What a nanobody needs to hold a DUF433-containing protein

The target is a bacterial protein containing a DUF433 domain, and the binder is a nanobody, a single antibody domain that usually grips through three loops, CDR1, CDR2 and CDR3. Residues are numbered straight along each chain.

Target sequence: MQFEDYFYFFEDEIRLKGHRIWIDDVVNYYHQGYSPEQIASEFPGLKLEVLYATIAYYLHNQAQIDAYITQLKAWRERQYQTARTNSMMHRLRERVQRSP

Starting nanobody: QVQLVESGGGLVQAGGSLRLSCAVSGRTDSLKTFGWFRQAPGKEREFVAGILVKSGKTYVADSAKGRFTISRDNAKNSVYLQMDSLKPEDTALYYCAASDLSFSLMASNPALYAYWGQGTQVTVSS

Predicted structure:
């Protein structure tokens, strides 16, 4: 069994197979100093085997996964700011184009 | 361990074509993304093109769009960059890179690639 067998890789997402949990969800707790067992308690229904495999995979690829998470956070922030700007521009356009 | 060896670089006149090859060897079964990057003297490393192993989907930087094509031959463990309509601005050291991670929109980030070749020089004369 390969580590990759525990994950679903789709576009820029790395999701734990069989769960609605992504690798960055797990790693963020790990960065906060949570033990594997403490992390497991945050995700009801997460099998301990899958959690330990996730942490092992992270530690094996730590530099790349840390870079991935940093880029993902930056990308999400850019998408959030773009959505706010477009929403503000949409509201402004509706006010200007409003018919009597 | 993964080894990447680029070849196919050289001197070419503007408007010409080159095909770069990247021979991939070692433990290759975990590799999910390949990319080509380039670096001109005094500049930062720049993304050129990337390819996802599973889907075959490709991504090309705006500067190379319509001129460069990335492809992969799994049977030969090789990744290629076909470069057409070459310009003097394409002069750079070209690197093949690989990652155990799958990514599309973030394929342009060199920090996401764990394995790098030594590079092959491409020089485009005017």
């Amino acid at each position: 069994m390969q580590f990759e067998d525990y994950f679903y890789f789709f576009e820029d997402e790395i999701r734990l197979k069989g769960h609605r949990i992504w690798i960055d969800d797990v790693v963020n707790y790990y960065h906060q100093g949570y033990s594997p067992e403490q992390i497991a308690s945050e995700f009801p229904g997460l099998k301990l085997e899958v959690l330990y495999a996730t942490i092992a995979y992270y530690l094996h690829n730590q530099a790349q996964i840390d870079a991935y998470i940093t880029q993902l956070k930056a990308w999400r922030e850019r998408q959030y700011q773009t959505a706010r700007t477009n929403s503000m521009m949409h509201r402004l356009r509706e006010r200007v184009q409003r018919s009597p | 361990q993964v080894q990447l060896v680029e070849s196919g670089g050289g001197l070419v006149q503007a408007g010409g074509s080159l095909r770069l090859s990247c021979a991939v060897s070692g433990r290759t079964d975990s590799l999910k993304t390949f990319g080509w990057f380039r670096q001109a003297p005094g500049k930062e490393r720049e993304f050129v093109a990337g390819i996802l192993v599973k889907s075959g989907k490709t991504y090309v930087a705006d500067s190379a769009k319509g001129r460069f094509t990335i492809s992969r031959d799994n049977a030969k463990n090789s990744v290629y960059l076909q470069m057409d309509s070459l310009k003097p601005e394409d002069t750079a050291l070209y690197y093949c890179a690989a990652s155990d991670l799958s990514f599309s929109l973030m394929a342009s980030n060199p920090a996401l690639y764990a394995y790098w070749g030594q590079g092959t020089q491409v020089t485009v004369s005017s």

How does the starting design sit on the target? The model gives no trustworthy placement, so its contacts can't be described. This design is the first template, the version that each candidate must beat. Nothing here is measured: the structures are computed, and every effect reported rests on how a structure prediction model rates the interface.

What happens when CDR1 takes S30->R and CDR3 takes S104->R and N109->D? Predicted binding is essentially unchanged, so the template stays. In the candidate's model, R30 forms a salt bridge with the target's helical E4, and R104 forms one with E11, in a target loop, while its backbone hydrogen-bonds to D12. D109 only grazes A67 and Q71. These charge pairings look sensible, yet the contacts don't explain why they bring no gain.

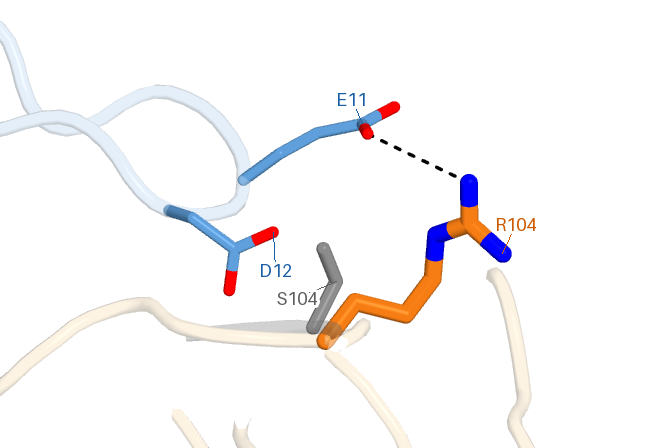
Close-up of the S104->R mutation, with the old side chain in gray, the new one in orange and target residues E11 and D12 in blue. The close-ups each come from a single predicted structure, whose polar contacts are dashed; the description keeps to bonds found in a majority of the models.

Would two CDR3 mutations, F103->L and A114->P, change the picture? Predicted affinity is higher, and this candidate becomes the template. L103 makes only slight contact with the target's D12, while P114 rests against Q64, on a target helix. With no reliable earlier placement to compare, the contacts can't say which mutation matters, or why.

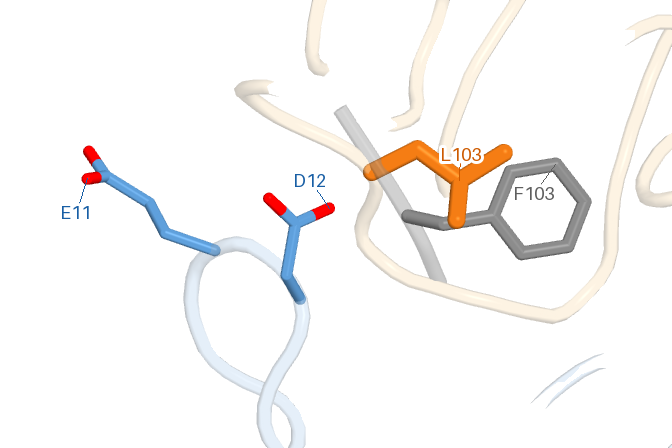
Close-up of the F103->L mutation beside target residues E11 and D12.

What if the oily L105 in CDR3 becomes charged, L105->K? Predicted binding is stronger, and the candidate is carried forward. The listed contacts are the same before and after: the residue's backbone hydrogen-bonds to the target's D12, and its side chain lies against W75. As this is a single mutation, the gain belongs to it. A likely reason is that lysine's positive charge suits the neighborhood of acidic D12.

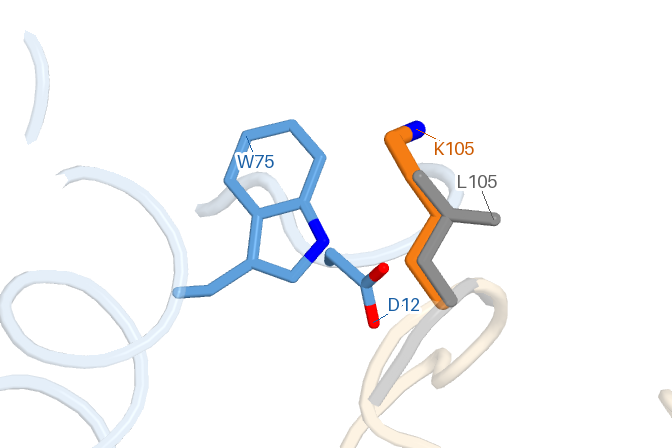
Close-up of the L105->K mutation with target residues D12 and W75.

Next come K57->R in CDR2 with D100->N and S102->M in CDR3: do they help together? The predicted effect is positive, and the template moves on again. R57 keeps the salt bridge that K57 made with the target's E11. N100 hydrogen-bonds to Y57 and Q64, where D100 barely met Q64. M102 still covers the strand residues F9 and F10 and adds packing on E11, keeping a backbone-to-backbone hydrogen bond with D12 but losing S102's side-chain bond to E11's backbone. The longer, oilier methionine plausibly suits the two phenylalanines, though the three mutations can't be separated.

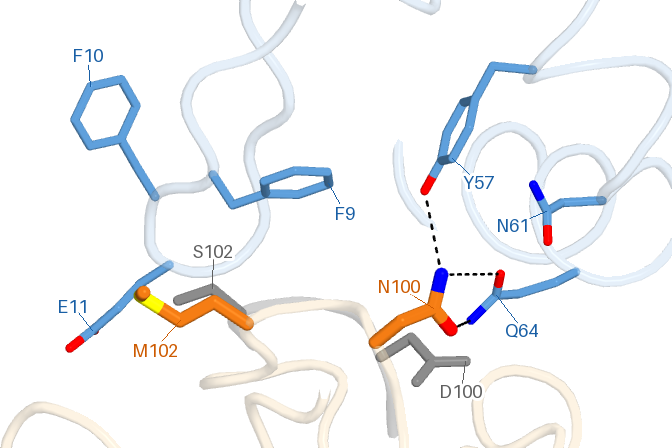
Close-up of S102->M and D100->N with target residues F9, F10, E11, Y57, N61 and Q64.

Can the template do without two polar contacts, through R57->N in CDR2 and S99->G at the start of CDR3? Predicted binding is far weaker, and the template stays. R57's salt bridge with the target's E11 disappears, as does S99's hydrogen bond to Q64; neither replacement holds a steady contact. N100 also loses its bond to Y57. New hydrogen bonds from D29 to Q2 and from S104 to D12 don't make up for this. Asparagine has no charge to pair with E11, which probably contributes.

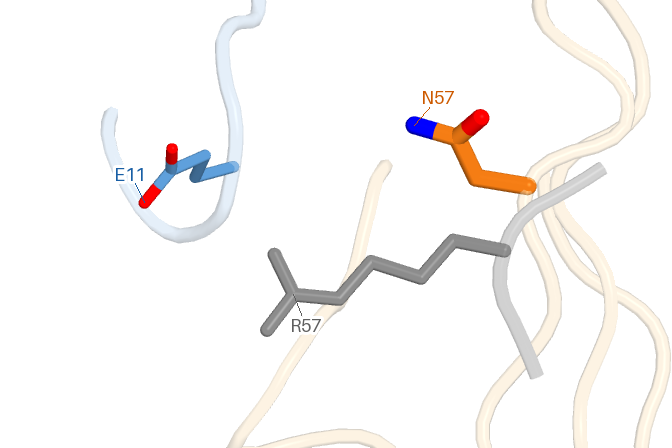
Close-up of the R57->N mutation with target residue E11.

Is an acid acceptable in place of the oily residue at the F9 and F10 patch, with M102->D alone? Predicted affinity is far lower, and the template is kept. M102 had packed on the target's F9, F10 and E11 and shared a backbone hydrogen bond with D12. The candidate has no dependable placement, so what D102 would touch is unknown. The mutation is responsible in this context, but the contacts leave the reason open.

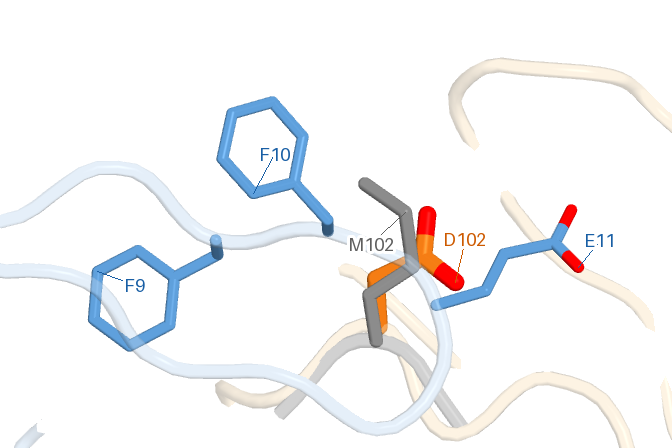
Close-up of M102->D laid onto the earlier design's pose, with target residues F9, F10 and E11.

How does the template take K32->R in CDR1 together with M102->Q, K105->R and P114->A in CDR3? Predicted binding is much reduced, so nothing carries forward. R32 gains a salt bridge with the target's E4 but leaves F9, where K32 had packed. Q102 keeps F9 but loses F10, E11 and the backbone bond with D12. R105 repeats K105's contacts, and A114 packs on Q64. Elsewhere, L52 leaves E11, S99 loses Q64 and N100 trades Y57 for N61. The thinner contact at position 102 may contribute, but the mutations came together.

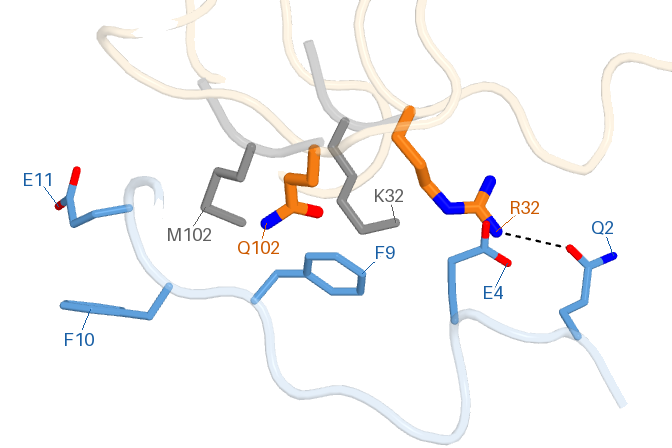
Close-up of M102->Q and K32->R with target residues Q2, E4, F9, F10 and E11.

What do K32->R in CDR1 and L101->F, M102->D and M106->F in CDR3 do as a set? Predicted binding is improved, and this candidate becomes the template. R32 pairs with the target's E4 while still packing on F9. F101 keeps F9, I14 and Q64 and adds Y68. F106 keeps D12, Y68, Q71 and L72, and adds W75 plus a backbone hydrogen bond to D12. D102 stays on F9 and F10, its side chain bonding to E11's backbone and its own backbone to those of E11 and D12. The added aromatic surface probably helps; D102, harmful alone in the earlier template, is tolerated here among new neighbors.

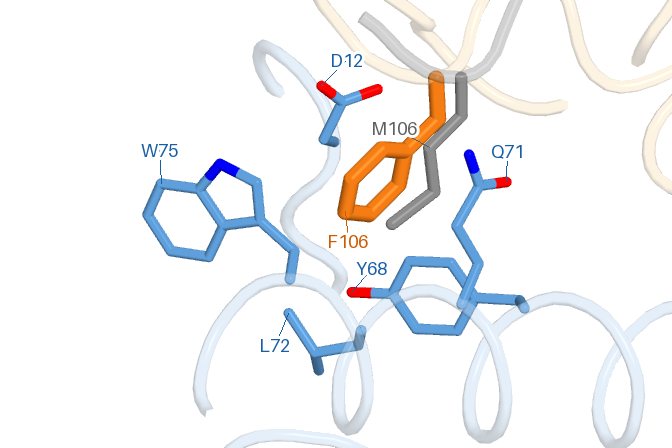
Close-up of the M106->F mutation with target residues D12, Y68, Q71, L72 and W75.

Does CDR3 still hold with F101->R, D102->S and L112->A? The predicted effect is strongly negative, and the template stays. The template's F101 packs on the target's F9, I14, Q64 and Y68; D102 bonds with E11 and D12; L112 packs on A67 and Y68, with a backbone hydrogen bond to Q64. The candidate has no reliable placement to show what replaces them. Placing a charge where F101 meets oily residues is a plausible cost, but no single mutation can be blamed.

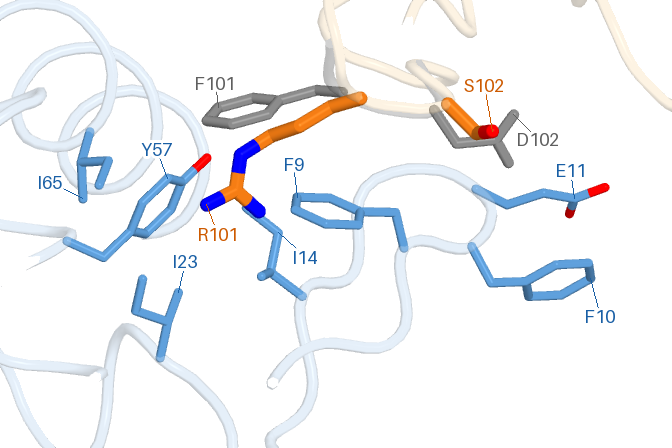
Close-up of F101->R and D102->S laid onto the earlier design's pose, with target residues F9, E11, F10, I14, I23, Y57 and I65.

What about milder shapes in the same loop: F101->L, D102->P and F106->M? Predicted affinity is far lower, and the template is unchanged. L101 holds Q64 and Y68 but gives up the target's F9 and I14. P102 keeps F9 and F10 yet loses its side-chain bond to E11 and the backbone bond there. M106 drops W75 and the backbone bond to D12. The trimmed contacts fit the loss, perhaps because leucine and methionine lack phenylalanine's flat aromatic ring.

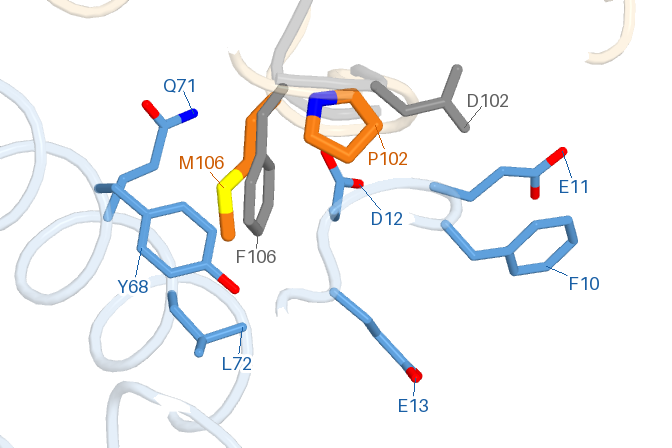
Close-up of F106->M and D102->P with target residues F10, E11, D12, E13, Y68, Q71 and L72.

Could four CDR3 mutations, N100->T, F101->V, L103->F and N109->F, be absorbed at once? Predicted binding is far weaker, so the template remains. There, N100 hydrogen-bonds to the target's E4, Y57 and Q64, F101 fills the space by F9, I14 and Y68, and N109 bonds to Q71; L103 does little. The candidate has no settled placement. Valine is smaller than phenylalanine and may fill that patch poorly, though the combination hides each share.

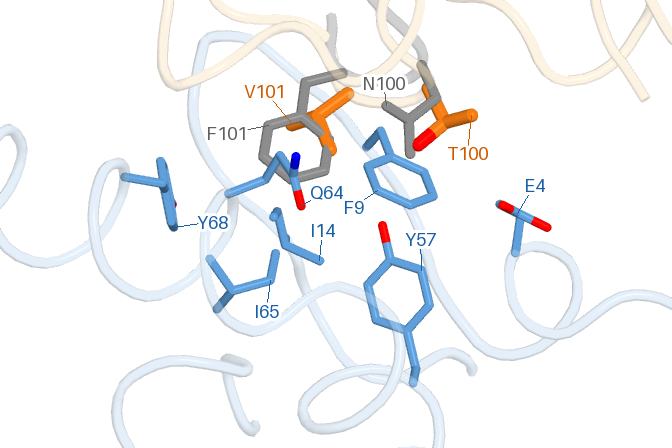
Close-up of F101->V and N100->T with target residues E4, F9, I14, Y57, Q64, I65 and Y68.

What follows from S30->I in CDR1, R57->H in CDR2, and D102->Y and N109->R in CDR3? Predicted binding is much weaker, and the template holds. I30 packs on the target's E4, but H57 makes no steady contact where R57 had paired with E11. Y102 keeps F9 and a backbone bond with D12, losing F10 and the bonds to E11. R109 still packs on Q71 without the hydrogen bond. R32's pairing with E4 and F106's backbone bond to D12 vanish too. Losing the charge pair at E11 is one likely contributor among several.

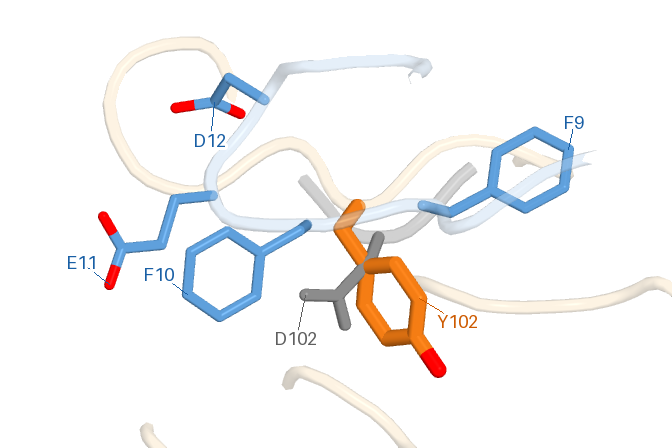
Close-up of the D102->Y mutation with target residues F9, F10, E11 and D12.

Are close relatives accepted, with F101->M and D102->E in CDR3? Predicted affinity is about the same, so the template stays. M101 trades the target's F9 for I65 while keeping I14, Q64 and Y68. E102 still packs on F9 and F10, adds E11, and keeps its side-chain bond to E11's backbone and a backbone bond with D12. R32 loses its salt bridge with E4. The likely reason for the small effect is that one residue stays oily and the other stays acidic.

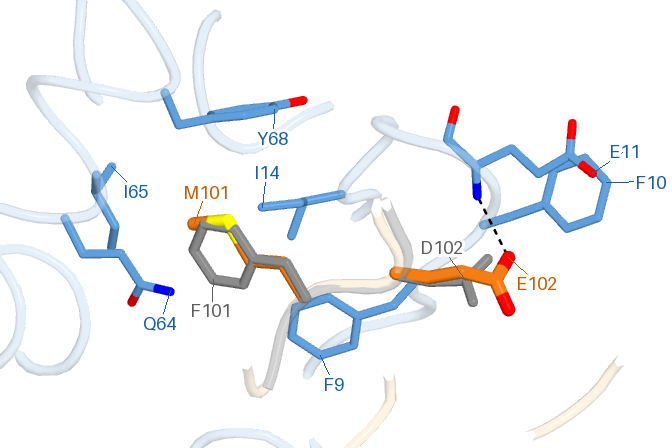
Close-up of F101->M and D102->E with target residues F9, F10, E11, I14, Q64, I65 and Y68.

What becomes of the template with R57->K in CDR2 and F101->L, D102->L and F106->R in CDR3? Predicted binding is drastically reduced, and the candidate is dropped. The template's contacts at stake are R57 with the target's E11, F101 with F9 and Y68, D102 with E11 and D12, and F106 with Y68, L72 and W75. No trustworthy placement shows what survives. A charged arginine in F106's largely oily surroundings may be costly, but four mutations share the result.

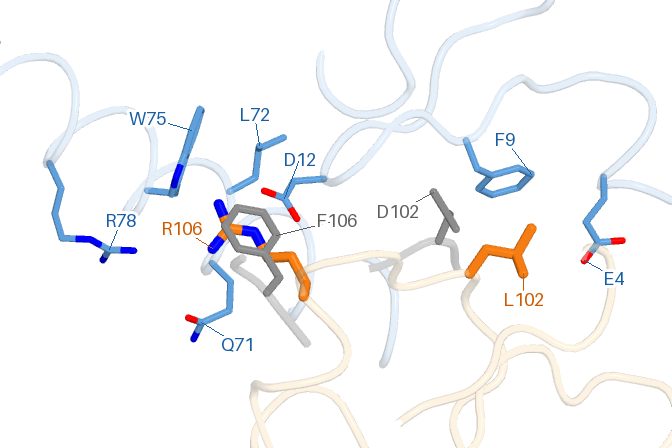
Close-up of F106->R and D102->L with target residues E4, F9, D12, Q71, L72, W75 and R78.

Is a larger aromatic ring better at position 101, with F101->W alone in CDR3? Predicted binding is more or less unchanged, and the template is kept. W101 retains the target's F9, I14, Q64 and Y68, and adds packing on I65 and a hydrogen bond to Y57. Meanwhile R32 loses its salt bridge with E4. Tryptophan is also aromatic and oily, which probably explains why it fits; the lost charge pair may offset the added contacts.

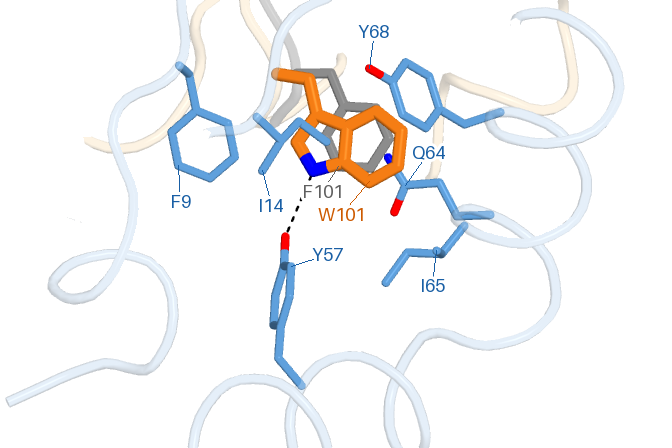
Close-up of the F101->W mutation with target residues F9, I14, Y57, Q64, I65 and Y68.

And if R27->T in CDR1 joins F106->R and P114->H in CDR3? The predicted effect is severely negative, and the template stands. In it, R27 hydrogen-bonds to the target's Q2, F106 packs on Y68, L72 and W75, and P114 rests on Q64. The candidate has no dependable placement. Swapping an aromatic ring for a charge at position 106 again looks unfavorable, without being isolated.

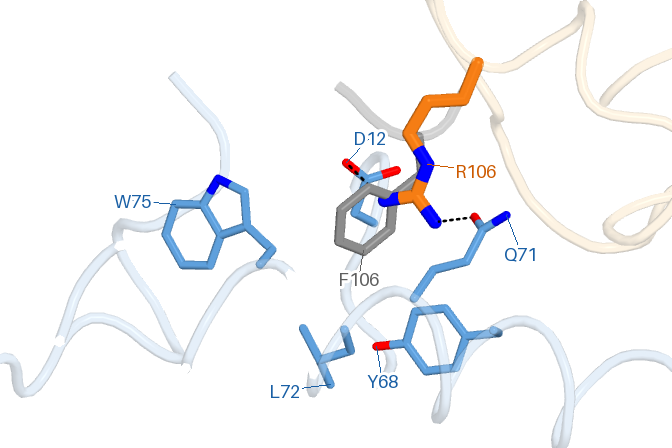
Close-up of the F106->R mutation with target residues D12, Y68, Q71, L72 and W75.

The overall best is therefore the template that gained R32, F101, D102 and F106 together. Its predicted binding is far stronger than the starting design's, and its placement is now confident.

Final nanobody: QVQLVESGGGLVQAGGSLRLSCAVSGRTDSLRTFGWFRQAPGKEREFVAGILVKSGRTYVADSAKGRFTISRDNAKNSVYLQMDSLKPEDTALYYCAASNFDLSKFASNPALYPYWGQGTQVTVSS

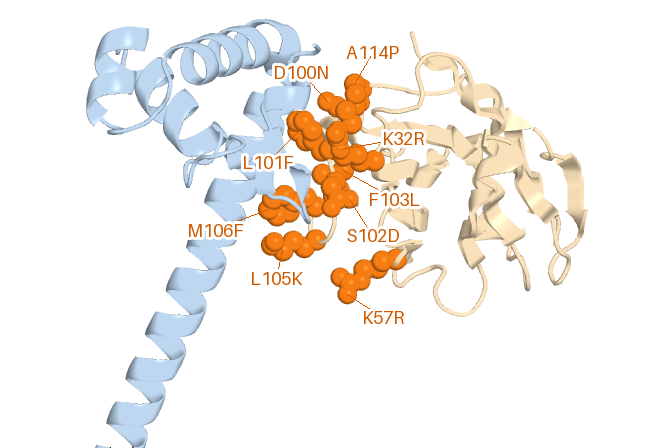
The whole final complex, with the target in pale blue, the nanobody in pale orange and the side chains that differ from the start as orange spheres.

What does this target want from a binder? The predictions favor a CDR3 that lays oily side chains across F9, I14, Y68, L72 and W75. Position 101 suits phenylalanine or tryptophan, and methionine is tolerated alongside E102; position 106 suits phenylalanine. Arginine at either is best avoided, though it was only tried in combinations. Near E11 and D12, the predictions favor positive charge: arginine at 57, where asparagine and histidine both lose the contact in failing sets, and lysine at 105, the one gain a single mutation isolates. Position 102 depends on its neighbors: aspartate fails beside L101 and M106 but works beside F101 and F106, where glutamate also passes. Asparagine at 100 and 109 supplies polar contacts to E4, Y57, Q64 and Q71. R32's link to E4 seems helpful but not essential, since two candidates lose it at little predicted cost.